# A nanobody against the toxin HicA, one side chain at a time

The surface of the toxin HicA covered by this nanobody (VHH) spanned helices, a strand and nearby loops. It offered a patch of nonpolar side chains, together with an arginine and a glutamate. All structures and binding outcomes described here were computed, not measured.

Target sequence: MPKLRPEKPTEVIRKLRQLGFEGPFGGGRHPVMRRPQTGKKISVPMHKGQDLPIGTLRAILRAVGISIEEWAKL

Starting nanobody: EVQLVESGGGLVQPGRSLTLSCAASGFEIFIADTGWYRQAPGKQRELVAAIFLQQTDYADSVKGRFTISRDNAKNSIYLQMNSLRPEDTALYYCAATLSPRKPRTYWGQGTQVTVSS

Predicted structure:
Amino acid sequence: MPKLRPEKPTEVIRKLRQLGFEGPFGGGRHPVMRRPQTGKKISVPMHKGQDLPIGTLRAILRAVGISIEEWAKL
Amino acid sequence: EVQLVESGGGLVQPGRSLTLSCAASGFEIFIADTGWYRQAPGKQRELVAAIFLQQTDYADSVKGRFTISRDNAKNSIYLQMNSLRPEDTALYYCAATLSPRKPRTYWGQGTQVTVSS
Repeated sequence: MPKLRPEKPTEVIRKLRQLGFEGPFGGGRHPVMRRPQTGKKISVPMHKGQDLPIGTLRAILRAVGISIEEWAKL
Repeated sequence: EVQLVESGGGLVQPGRSLTLSCAASGFEIFIADTGWYRQAPGKQRELVAAIFLQQTDYADSVKGRFTISRDNAKNSIYLQMNSLRPEDTALYYCAATLSPRKPRTYWGQGTQVTVSS
């Protein structure tokens, strides 16, 4: 079973786009991704030169409603 | 290359149950908005149940009787239909809508469910 590990913000954004999210919008350190079909918004914390930590990724996956196994296939 | 194949339809008596299956090929089913639609003779096609990741939605007429589910390993969705009524008689279609960049809905050929004494 895949384990969650820190990921680059660009990789997280790419995966969210595969799930139908658009963005990022708003700029700065906490841009937002939005799914047009549902209006759901996901904040992607972005700190220059830093991967998103596992805790932040787990929160994103929970907000999206996706399992680690599904996320790993993106 | 994207294909959806329904199965599990048939003739059943009122009050009985059926399970419909839809096997997808050409894409990972969990990334799509998927669901079941039905069309009775002389009526418009209507949404029965939908699933995206862990979110589900049901037509009011089937709430509490029908359950949609997804099995990612089998790349399939299912519709468990309990307490079937004659008004559930219809051609049931599996549908998937892929990626919003070029949204397109793919349809199966349908499987007939007939509920009659």

Numbering is sequential along each chain and follows no antibody scheme.

In the starting binder's CDR1, Phe30 rested against target Glu70, Lys73 and Leu74, while Asp33 formed a salt bridge with target Arg35. In CDR2, Phe52 lay against that same arginine, Leu53 covered target Val64, Gly65 and Ile66, and Gln54 touched Gly65. Framework residues Arg70 and Asn72 met target Glu70 through a salt bridge and a hydrogen bond, respectively, and Pro100 in CDR3 sat against target Gly20.

Each candidate carried one replacement in the binder and was compared with its parent, the best design up to that point.

## CDR3 and the loop at target Gln37

With Ser99Arg, the modelled interface improved, and this candidate became the parent. Serine had made no lasting contact, whereas arginine reached target Gln37. The added packing apparently outweighed the cost of placing a positive charge near target Arg35.

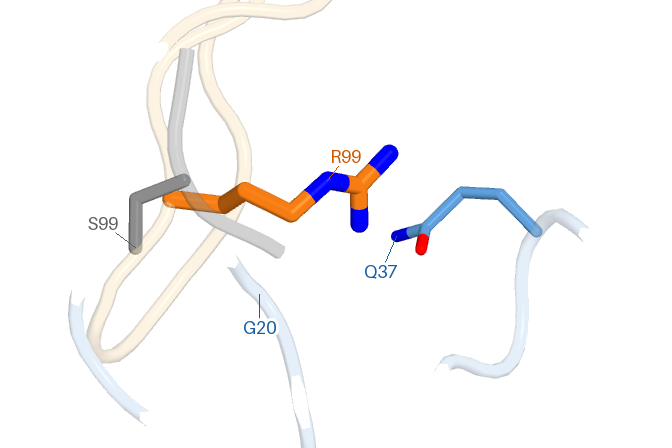
Ser99Arg, with the old side chain in gray, the new one in orange, and target Gly20 and Gln37 in blue. Here and below, any dashes link polar atoms that lie close in one sampled model; the description keeps to bonds found in a majority of the models.

Arg99Thr gave a poorer predicted binder. Threonine removed the like-charge pairing but only grazed Gln37 and nearby target residues, probably because it was too short to pack there.

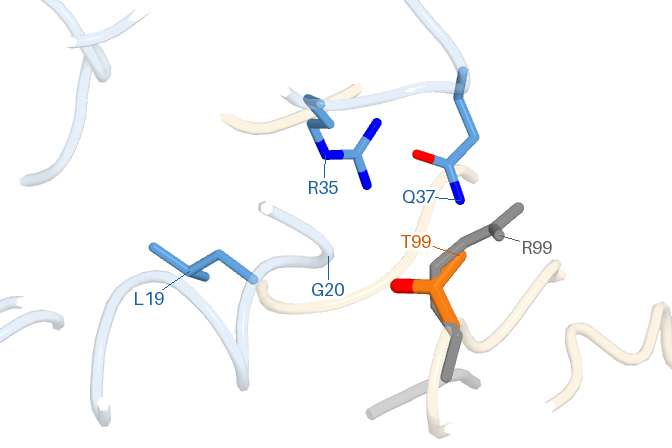
Arg99Thr beside target Leu19, Gly20, Arg35 and Gln37.

## The CDR1 and CDR2 face

The predicted effect of Leu53Met in CDR2 was strongly negative. Leucine had covered target Val64, Gly65 and Ile66, but the candidate had no reliable placement on HicA. Both side chains are nonpolar, so leucine's branched shape may have mattered.

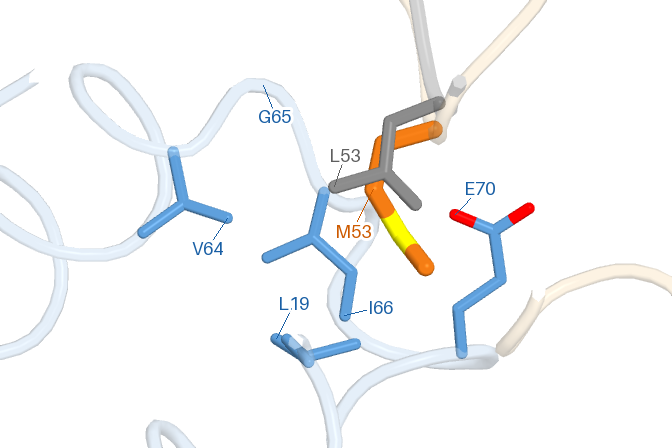
Leu53Met with target Val64, Gly65 and Ile66.

Asp33Val in CDR1 was heavily disfavored by the calculation. Valine could not replace aspartate's salt bridge to target Arg35, and no convincing complex emerged, suggesting that the charge pair helped anchor the binder.

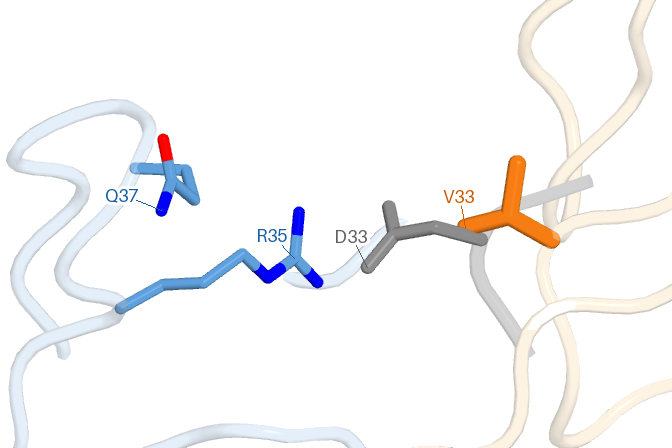
Asp33Val near target Arg35 and Gln37.

After Phe30Arg, also in CDR1, the modelled interface deteriorated sharply. The parent's ring lay against target Ile66, Glu70, Lys73 and Leu74, whereas the candidate's position was uncertain. Glutamate and lysine have hydrocarbon stems, so this site was probably more nonpolar than its charges implied.

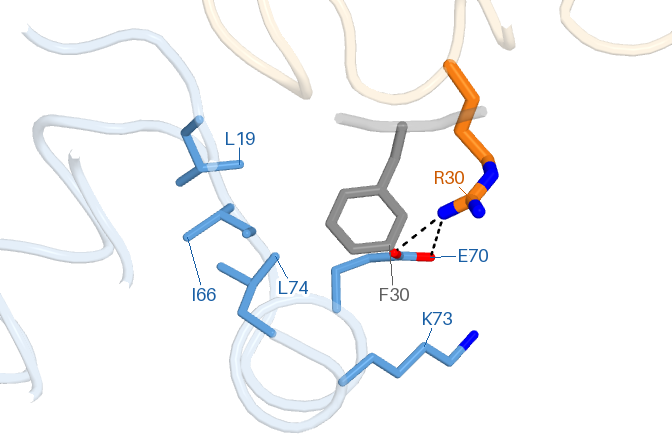
Phe30Arg among target Ile66, Glu70, Lys73 and Leu74.

Phe30Tyr made the modelled interaction much weaker. Tyrosine adds only a hydroxyl to the ring, yet the parent's packing gave way to an unreliable arrangement. The site may have lacked room or a hydrogen-bond partner for that group.

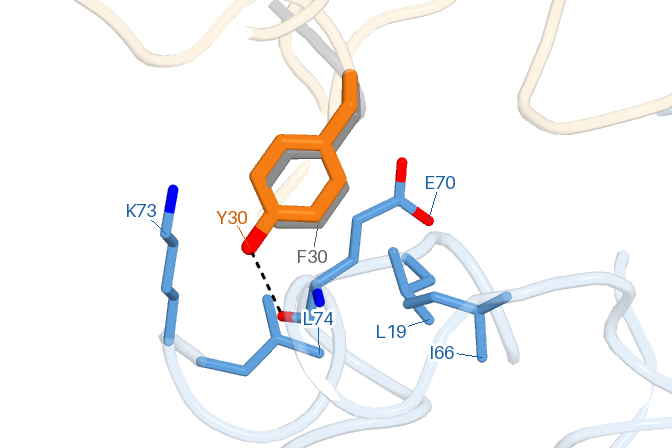
Phe30Tyr among target Ile66, Glu70, Lys73 and Leu74.

In CDR2, Phe52Glu had a negative predicted effect. A salt bridge to target Arg35 replaced the ring's packing against target Leu19 and Arg35. Binder Leu53 also traded target Gly65 and Ile66 for Arg35, while binder Gln54 gained a hydrogen bond to the Gly65 backbone. The new polar contacts seemingly did not repay the lost nonpolar ones.

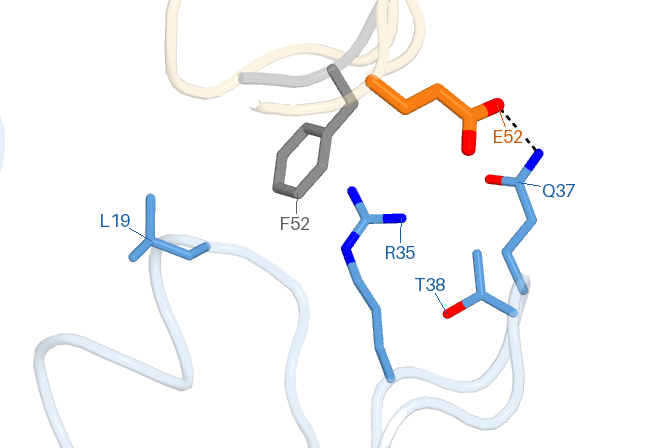
Phe52Glu with target Leu19, Arg35, Gln37 and Thr38.

## CDR3 on either side of Arg99

Leu98Asn produced a far poorer predicted binder. Leucine had no persistent contact with HicA, and the candidate could not be placed with confidence, so contacts did not explain the result. Leucine may have supported the shape of CDR3.

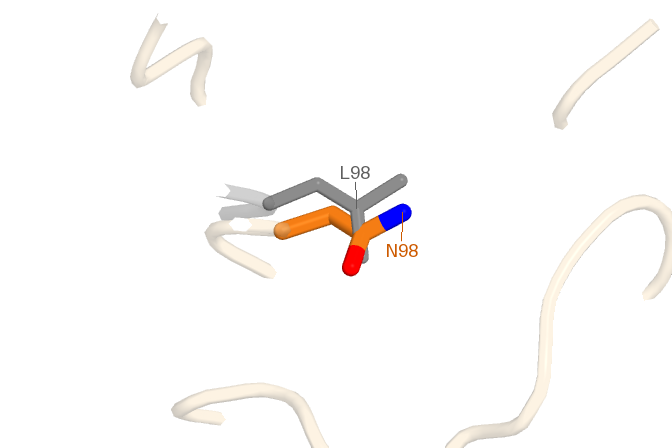
Leu98Asn, with no target residue close enough to be drawn.

Pro100Ala was favored by the calculation and joined Arg99 in the parent. Proline had by then only brushed target Arg17, and alanine made similarly faint contact with target Arg17 and Gln18. These contacts explained little, though releasing proline's backbone constraint may have helped the loop settle.

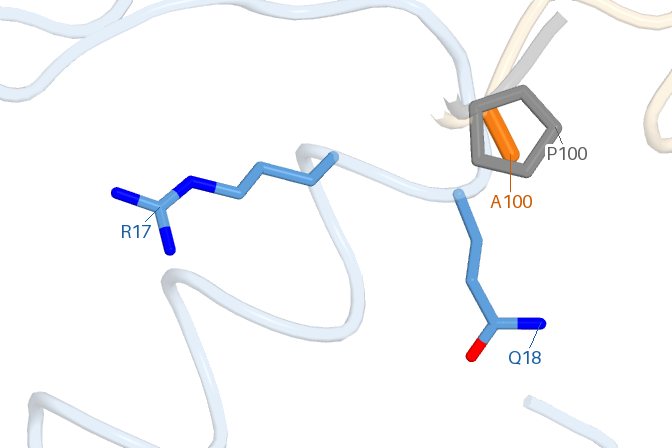
Pro100Ala beside target Arg17 and Gln18.

## The target surface from Val64 to Leu74

With Phe30Lys, the modelled interaction became much weaker. The ring's contacts with target Ile66, Glu70, Lys73 and Leu74 gave way to an ill-defined complex. Like arginine, lysine probably made a poor substitute for a flat, nonpolar surface.

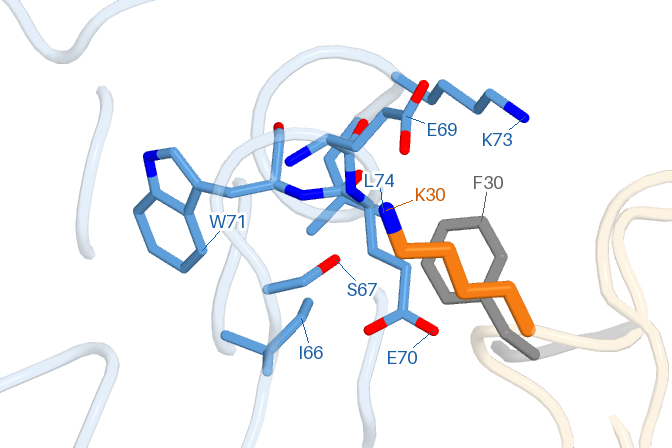
Phe30Lys laid onto the parent's pose, with target Ile66, Glu70, Trp71, Lys73 and Leu74.

For Phe30Met, the predicted effect was strongly negative. Methionine kept the position nonpolar, but no dependable arrangement replaced the ring's packing. Hydrophobicity alone appeared insufficient.

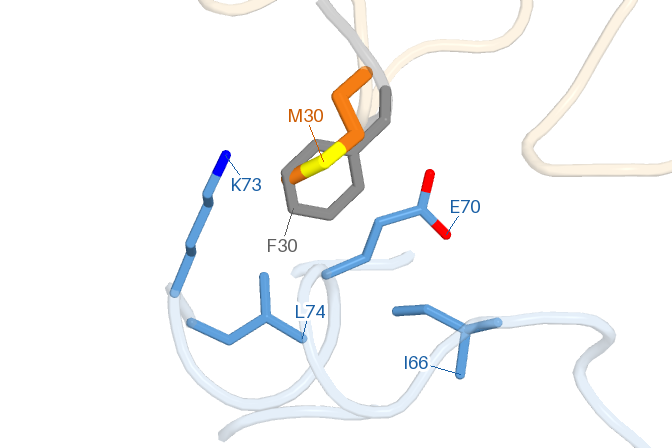
Phe30Met with target Ile66, Glu70, Lys73 and Leu74.

Gln54His in CDR2 was disfavored by the calculation. Histidine kept glutamine's contact with target Gly65 and added a hydrogen bond to its backbone, so the contacts did not account for the decline.

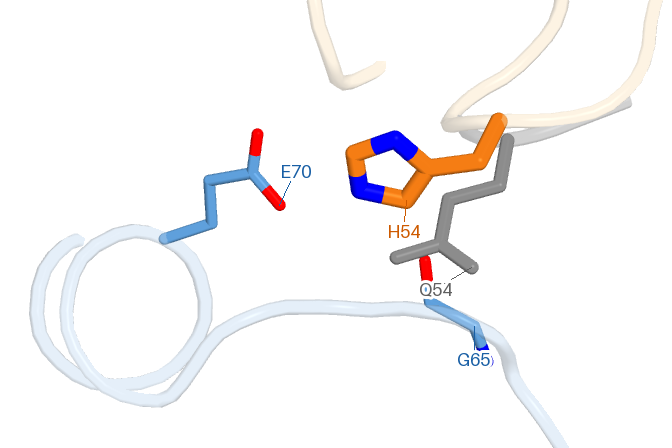
Gln54His near target Gly65 and Glu70.

With Leu53Phe, the modelled interface deteriorated greatly. Leucine's fit over target Val64, Gly65 and Ile66 gave way to an uncertain placement. Taken with methionine, the bulkier ring suggested that this site selected for shape as well as nonpolar character.

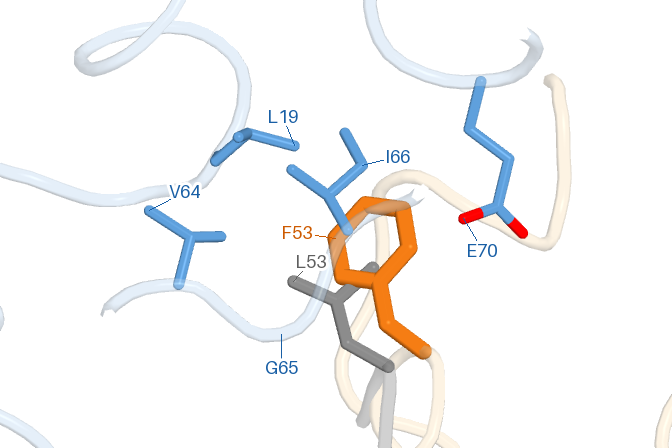
Leu53Phe with target Val64, Gly65 and Ile66.

Phe30Ser was strongly disfavored by the calculation, and the candidate's position on HicA remained in doubt. Small, polar serine could probably cover little of the surface that the ring had occupied on target Ile66, Glu70, Lys73 and Leu74.

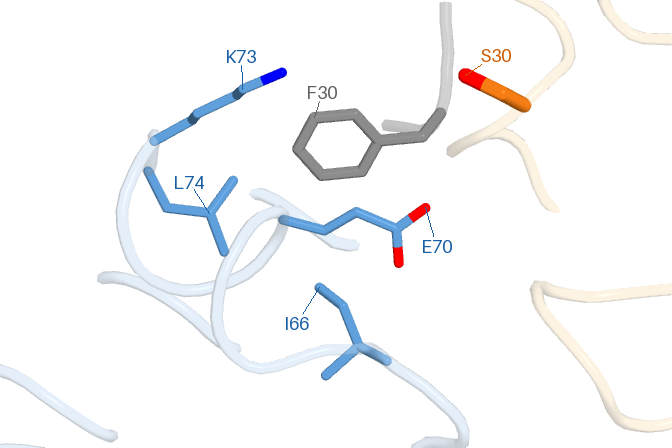
Phe30Ser with target Ile66, Glu70, Lys73 and Leu74.

## The contact with target Gln37

Arg99Ser, which restored the starting residue in the presence of Ala100, weakened the modelled interaction. Serine now formed a hydrogen bond to target Gln37, but arginine's packing there was gone. As with threonine, the lost packing seemed to matter more than relief from the nearby positive charge.

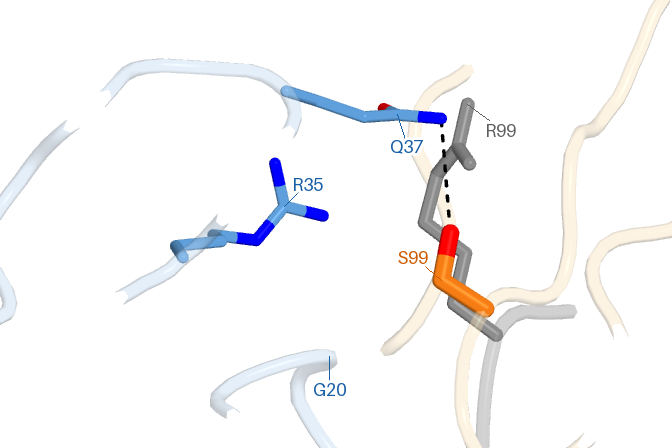
Arg99Ser beside target Gly20, Arg35 and Gln37.

## CDR1 and CDR2 around target Leu19 and Glu70

Phe30Trp yielded a much poorer predicted binder. Tryptophan still lay against target Glu70, Lys73 and Leu74 but lost Ile66. Binder Ile31 also left target Leu19, and binder Asn72 lost its hydrogen bond to Glu70. In exchange, binder Leu53 reached Leu19 and binder Gln55 hydrogen-bonded to the backbone of target Val64. The larger ring appeared to have shifted the surrounding interface.

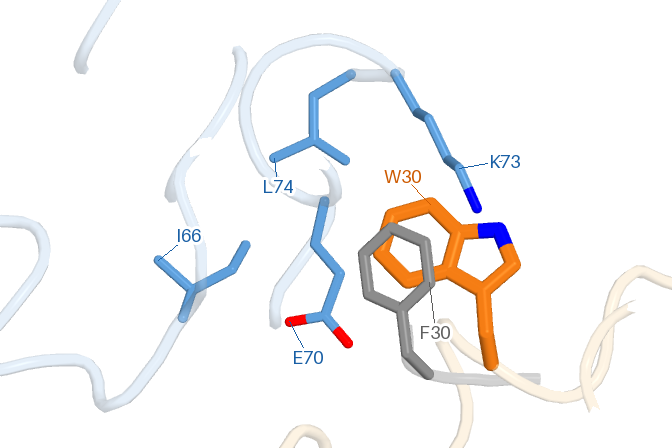
Phe30Trp among target Ile66, Glu70, Lys73 and Leu74.

The predicted effect of Ile31Leu in CDR1 was sharply negative. Isoleucine had rested against target Leu19, whereas leucine only skimmed target Gln18, Leu19 and Leu74. The two side chains are isomers, so the location of the branch probably determined the fit.

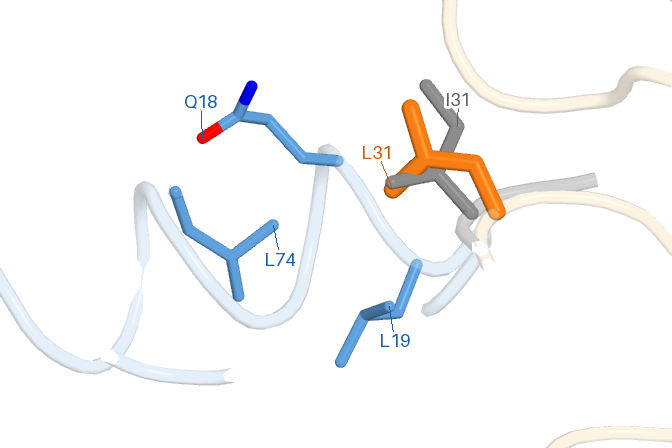
Ile31Leu near target Gln18, Leu19 and Leu74.

After Phe52Tyr, the modelled interface deteriorated severely. Phenylalanine had lain against target Leu19 and Arg35, but the candidate gave no trustworthy complex. Together with the glutamate result, this suggested that polar groups suited the position poorly.

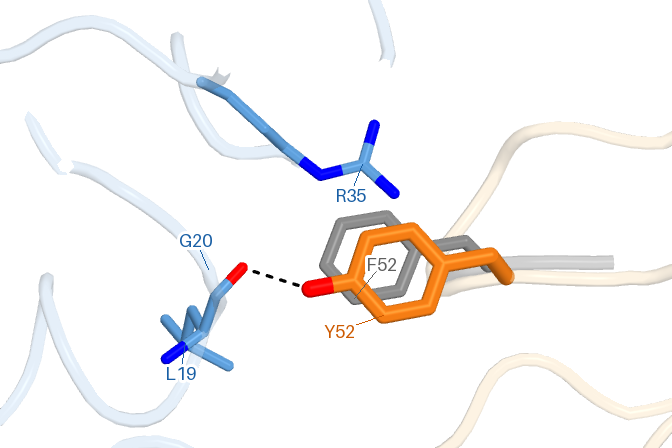
Phe52Tyr with target Leu19, Gly20 and Arg35.

Gln54Arg made the modelled interaction stronger, and the replacement was kept. Glutamine's contact with target Gly65 was exchanged for a salt bridge to target Glu70, already a partner of binder Arg70 and Asn72. Arginine probably offered a combination of length and positive charge that glutamine and histidine lacked.

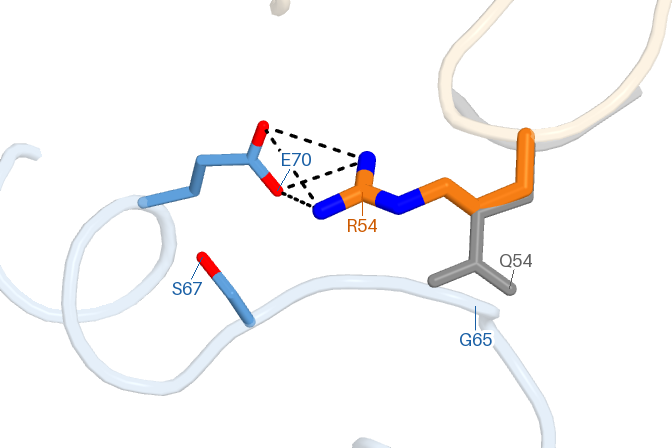
Gln54Arg near target Gly65, Ser67 and Glu70.

## The interface as a whole

The best design combined Gln54Arg, Ser99Arg and Pro100Ala. It was a far better predicted binder than the starting nanobody, and its interface was modelled with confidence. In this complex, binder Arg99 lay against target Gly20 and Gln37, and binder Ala100 against target Gln18.

Final nanobody: EVQLVESGGGLVQPGRSLTLSCAASGFEIFIADTGWYRQAPGKQRELVAAIFLRQTDYADSVKGRFTISRDNAKNSIYLQMNSLRPEDTALYYCAATLRARKPRTYWGQGTQVTVSS

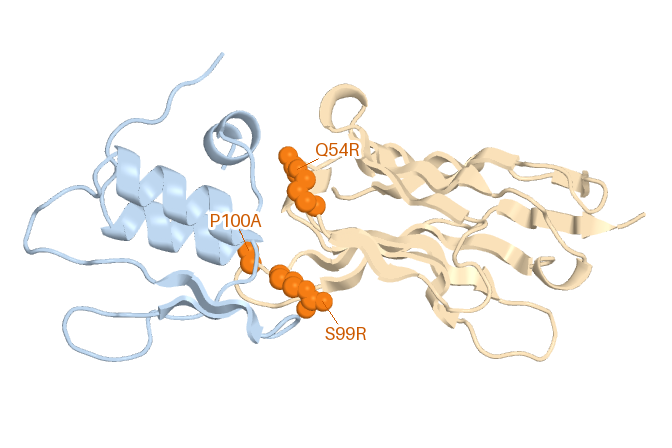
The final complex, with HicA in pale blue, the nanobody in pale orange, and the side chains that differ from the start as orange spheres.

The predictions favored a binder with closely fitted nonpolar side chains in CDR1 and CDR2. These were Phe30 against target Ile66, Glu70, Lys73 and Leu74, Ile31 against target Leu19, Phe52 against target Leu19 and Arg35, and Leu53 over target Val64 to Ile66. Every replacement tried at these positions was disfavored, even an added hydroxyl or a shifted branch.

Around this core, the calculation favored complementary charges, with binder Asp33 facing target Arg35 and binder Arg54 facing target Glu70. Framework Arg70 and Asn72 also met that glutamate but were never varied. In CDR3, it preferred Leu98 to asparagine, the long Arg99 to serine or threonine, and Ala100 to proline. The predictions argued against reshaping the nonpolar core, removing the charge at binder position 33, or assuming that an extra hydrogen bond would be enough to improve the interface.